User: How does a binder cover exposed aromatic and aliphatic side chains while also satisfying the arginines and glutamines around them? That is the problem at this site on a type II toxin-antitoxin RelE/ParE family toxin from Asticcacaulis.

Target: MKKLVFSNAALSDMDGIWDYSAETWSSKQADIYVNTLRSACRNLLSRRRIGQSANEIKPGHFRLFVVSHTIFYRFDVENNLIIERILHQSMDVSSRL

Starting 83-residue minibinder: MSVEEMPERAFDLIMEIQKLIDNNGGLEYLSEEDKAEVIEQIEPKLAEIDEIFASVPPEDEHKFDPLKEMARKKREYIAFVQQ

Expert: All structures and binding outcomes here are computed, and none comes from an assay. On binder helices 1 and 3, F11, M15 and M70 cover a hydrophobic patch formed by target W25, I32, Y33 and V67. Binder D22 and E28 form salt bridges with target R49. Each step edits the parent, meaning the best design so far.

User: Could you tell me whether D12H+L67I improves affinity?

Expert: No, predicted affinity drops, so the parent stays. In helix 1, H12 loses the hydrogen bond that D12 makes to target Q29. In helix 3, I67 loses the leucine's contact with target W25. Either loss could matter, and new contacts elsewhere apparently do not compensate.

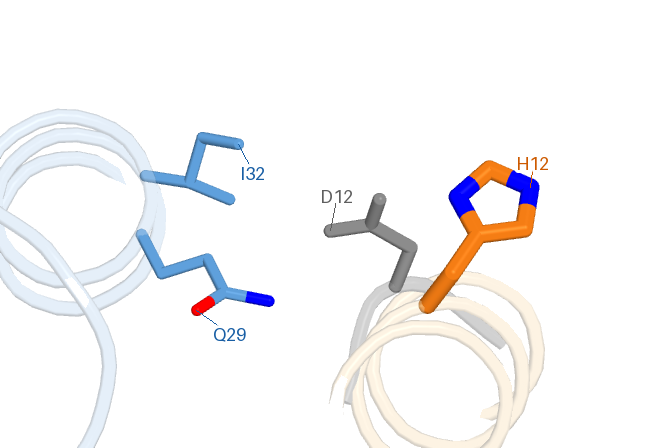
D12H beside target Q29 and I32, with the old side chain gray, the new one orange and target residues blue. The close-ups each come from a single predicted structure, whose polar contacts are dashed; the text follows the consensus of the predictions, so the two can differ.

User: Would Q18K+K74E be a step backward?

Expert: Yes, modelled binding worsens sharply, and both edits are dropped. Binder Q18 rests on target V66 and V67, whereas K18 pairs with target D15 and D19 and lies against W18, in a different pose. Binder position 74 loses its faint contact with target V67. A charge at 18 may suit the valines poorly, though the edits are not separated.

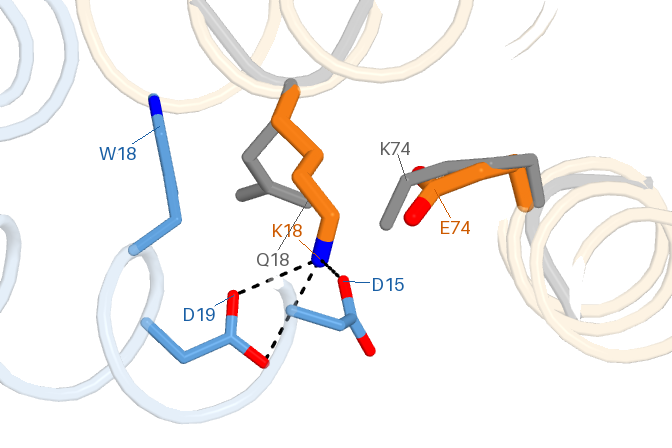
Q18K+K74E with target D15, W18 and D19, the old binder overlaid on the new pose.

User: What verdict would you give Q18F+G25Y?

Expert: Neutral; predicted binding is flat, and the parent stays. Binder F18 keeps both target valines and adds target T36. In the binder's loop, Y25 trades glycine's backbone hydrogen bond with target R49 for packing and a hydrogen bond with R48. Binder E28 loses its salt bridge, so gains and losses may cancel.

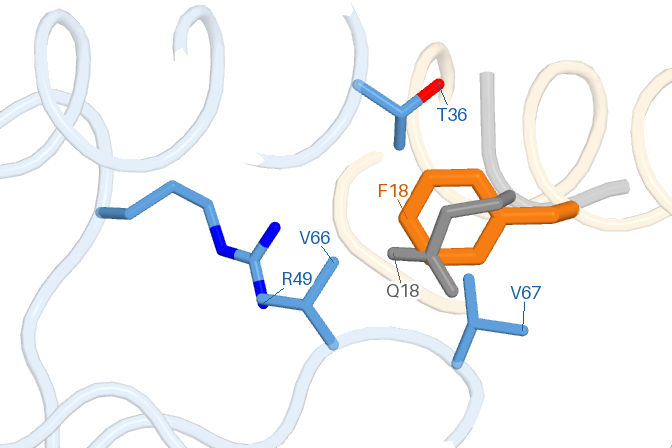
Q18F with target T36, R49, V66 and V67.

User: Tell me if P7M+F80W compromises binding.

Expert: It doesn't; it strengthens predicted binding, and this becomes the parent. Binder P7 grazes target W25, while M7 brushes both T24 and W25. In helix 3, W80 just reaches target Q52, where F80 has no lasting contact. Such light touches hardly explain the gain. Replacing proline might help helix 1, but neither edit can be credited alone.

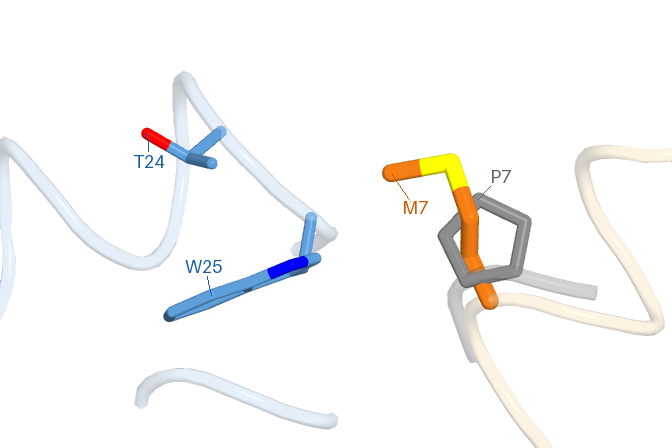
P7M with target T24 and W25.

User: Is binding preserved, improved, or reduced following M15T+M70S?

Expert: Greatly reduced in the prediction, so the parent stays. Binder M15 lies against target I32, Y33, T36 and V67, and binder M70 spans target W25 and V67. The variant cannot be placed reliably, so its contacts are unknown. Short, polar side chains probably cannot fill the hydrophobic space that the methionines occupy.

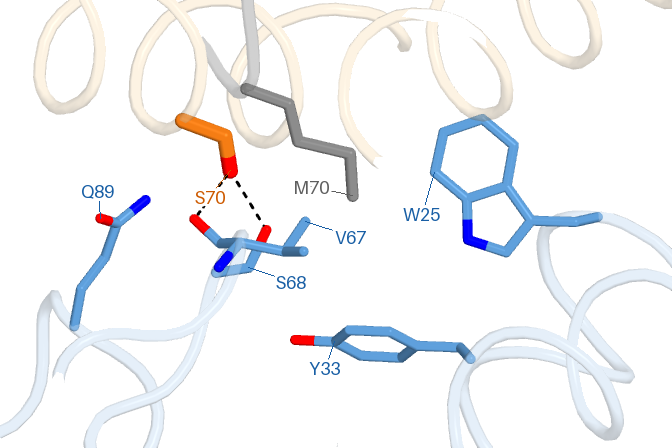
M70S with target W25, Y33, V67, S68 and Q89.

User: What does E8Q+N23D do to the strength of the complex?

Expert: It is predicted to strengthen it, and both edits carry forward. Binder Q8 gives up the glutamate's salt bridge to target K28 but stays against Q29. Binder D23 makes a backbone hydrogen bond with target R48, which N23 lacks in this parent, and binder M7 settles onto target W25. An acid near the target's arginines may help, though its effect is not isolated.

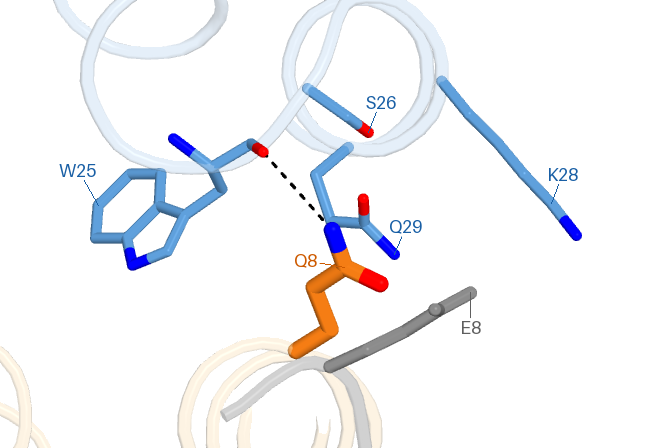
E8Q with target W25, S26, K28 and Q29.

User: Does Q8N+I14F improve affinity?

Expert: No, computed affinity drops steeply, and the parent stays. Binder N8 hydrogen-bonds to target Q29 instead of packing against it, and binder F14 loses the isoleucine's slight touch on target V67. Binder M70 and Y77 also lose target V67 and R49, respectively. Perhaps the bulky ring disturbs how helix 3 sits, though the shorter amide could contribute.

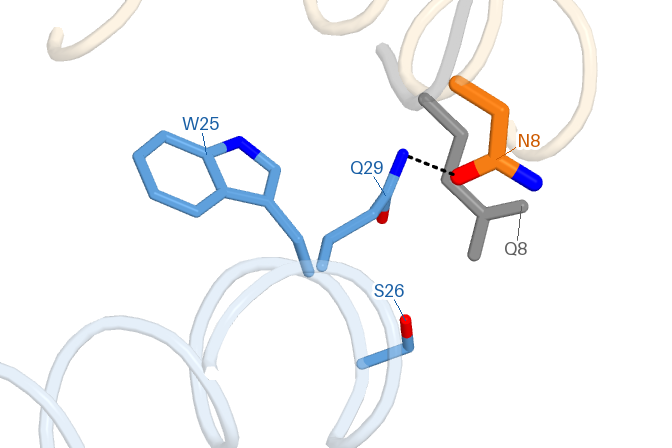
Q8N with target W25, S26 and Q29.

User: Would Y29F+K73N set this binder back?

Expert: No, it is a predicted step forward and becomes the parent. Binder K73 simply leans on target F65 and Q89. N73 keeps the F65 contact and hydrogen-bonds to target Q89 and the backbone of V67. A short amide, able to donate and accept hydrogen bonds, seems well matched to this polar edge. Binder loop residue 29 has no stable target contact either way, but an indirect contribution remains possible.

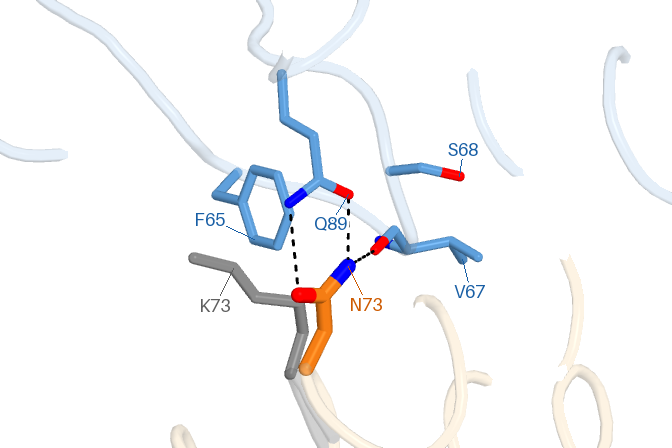
K73N with target F65, V67, S68 and Q89.

User: What is your verdict on E28F+N73H?

Expert: Unfavourable; modelled binding goes down, and neither edit is kept. Binder F28 cannot form the salt bridge to target R49, and binder G25 and Y77 lose that arginine too. H73 retains target F65 and Q89 but misses the V67 backbone. The E28 bridge also disappears in the neutral Q18F+G25Y variant, which casts some suspicion on the missing backbone bond.

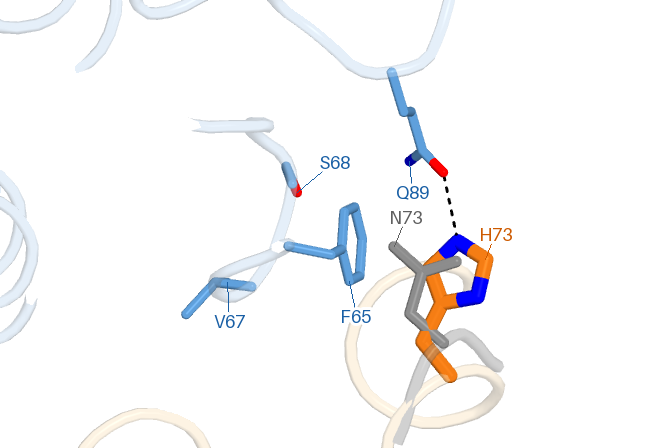
N73H with target F65, V67, S68 and Q89.

User: Tell me whether D65A+K74H compromises binding.

Expert: No, predicted binding is intact, and the parent stays. Both edits lie in binder helix 3. Position 65 makes no persistent contact before or after, and H74 loses only a glancing touch on target V67, so little seems to be at stake.

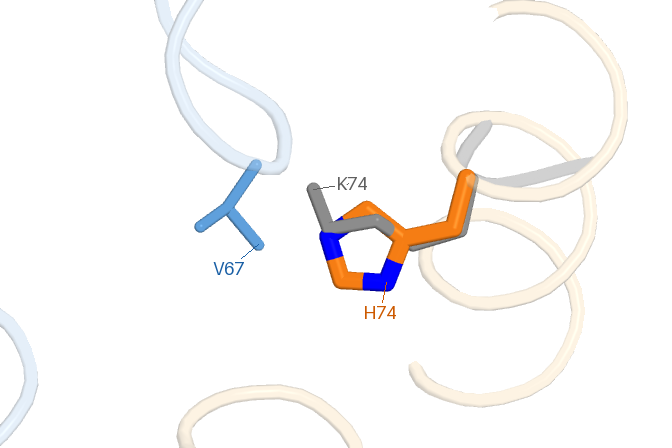
K74H with target V67.

User: Following D22Q+Y77E, is binding preserved, improved, or reduced?

Expert: Preserved, by prediction, with no change of parent. Binder Q22 exchanges the salt bridge to target R49 for packing against A40. Binder E77 loses the tyrosine's hydrogen bond to target R49, and binder G25 lets go of it as well. That arginine apparently does not need all its partners.

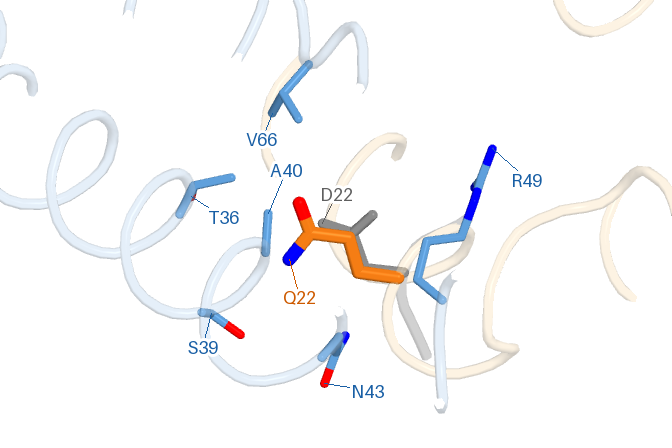
D22Q with target residues including A40, N43 and R49.

User: How does E69Q+K74N affect the strength of the complex?

Expert: Nothing notable is predicted, so the parent stands. Binder Q69 rests against target Q89 just as E69 does, suggesting that this contact needs no charge. N74 gives up only the lysine's marginal contact with target V67.

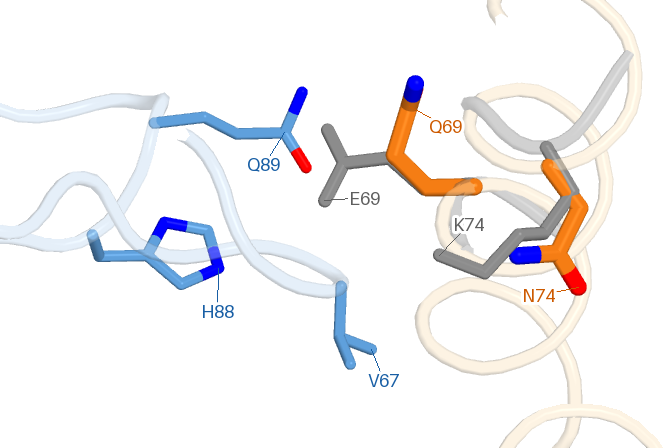
E69Q+K74N with target V67, H88 and Q89.

User: Could you say whether M70W+K74W improves affinity?

Expert: No, predicted affinity falls a long way, and the edits are discarded. Binder W70 keeps target W25 and V67, adds Y33 and S68, and hydrogen-bonds to S68. Binder W74 sits more fully on target V67 than the lysine does. However, binder F11 loses target Y33, and binder D12 and D23 lose their hydrogen bonds to target Q29 and R48. The large rings may make their contacts at the cost of displacing helix 1.

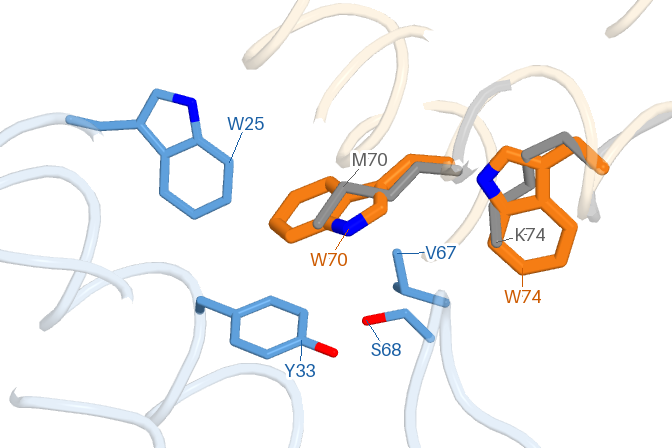
M70W+K74W with target W25, Y33, V67 and S68.

User: Would Q8E+K74H be a step backward?

Expert: No, in the model it is more like standing still, and the parent remains. Binder E8 lies against target Q29 as Q8 does, while H74 again loses the light touch on target V67. Restoring glutamate at no evident cost hints that N23D matters more in the earlier gain.

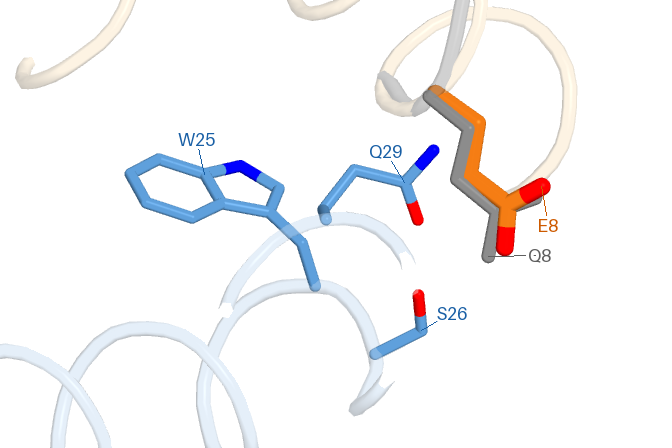
Q8E with target W25, S26 and Q29.

User: How would you judge Q8E+D12N?

Expert: Neutral; computed binding is flat, so neither edit is kept. Binder E8 now only skims target K28 and Q29, while N12 preserves the aspartate's hydrogen bond to target Q29. Together with D12H+L67I, this suggests that the bond matters more than the charge at binder position 12.

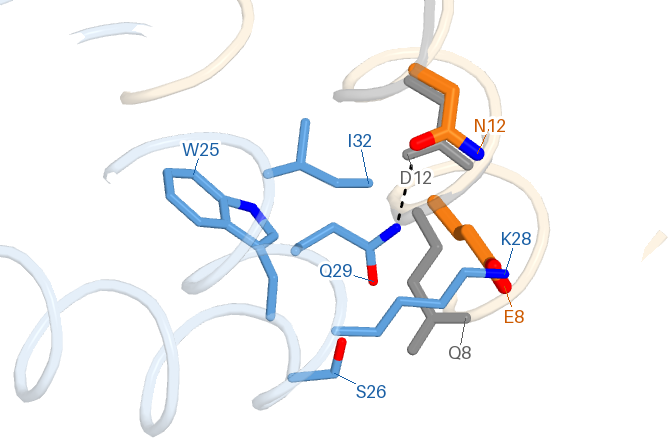
Q8E+D12N with target W25, S26, K28, Q29 and I32.

User: Tell me if M7R+I39V compromises binding.

Expert: No, binding is expected to stay intact, and the parent is unchanged. Binder R7 lies on target W25 like the methionine, plausibly through its long side chain, and adds a hydrogen bond to the target's T24 backbone. Binder F11 loses target I32 and binder M70 loses target W25, which may offset that. Binder position 39, in helix 2, has no lasting target contact with either side chain.

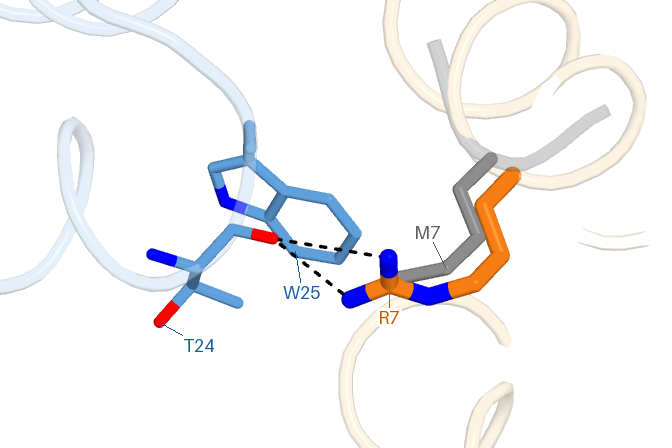
M7R with target T24 and W25.

User: Which design is best overall?

Expert: The one carrying P7M+E8Q+N23D+Y29F+K73N+F80W. It is predicted to bind far better than the start, with a confidently modelled interface.

Its sequence: MSVEEMMQRAFDLIMEIQKLIDDNGGLEFLSEEDKAEVIEQIEPKLAEIDEIFASVPPEDEHKFDPLKEMARNKREYIAWVQQ

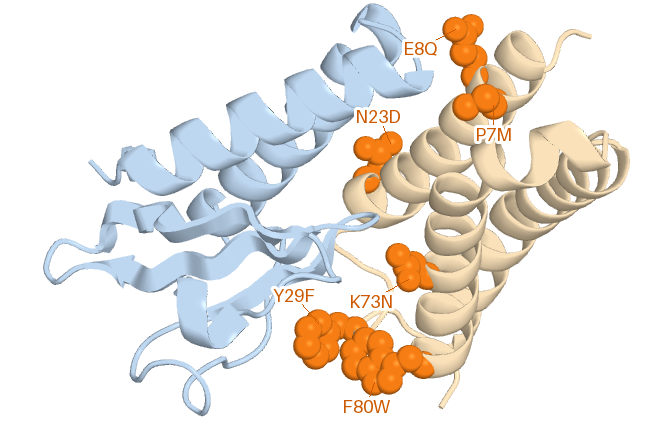
The final complex, with the target pale blue, the binder pale orange and side chains that differ from the start as orange spheres.

User: What does this target want from a binder?

Expert: The predictions favor a hydrophobic centre, with binder F11, M15 and M70 covering target W25, I32, Y33 and V67. Binder L67 and a long side chain at 7 flank target W25, and an uncharged glutamine or phenylalanine at binder 18 suits the target's valines.

Around that centre, they favor short polar side chains: asparagine at binder 73 for target Q89 and the V67 backbone, aspartate or asparagine at binder 12 for target Q29, and aspartate at binder 23 near target R48. Target R49 can spare some of its partners, and binder positions 65, 69 and 74 tolerate modest changes.

Because the edits come in pairs, individual causes remain inferences. With that caution, the predictions argue against making binder 15 and 70 small and polar, crowding 14, 70 and 74 with large rings, placing lysine at 18, or losing the hydrogen bonds at 12 and 73.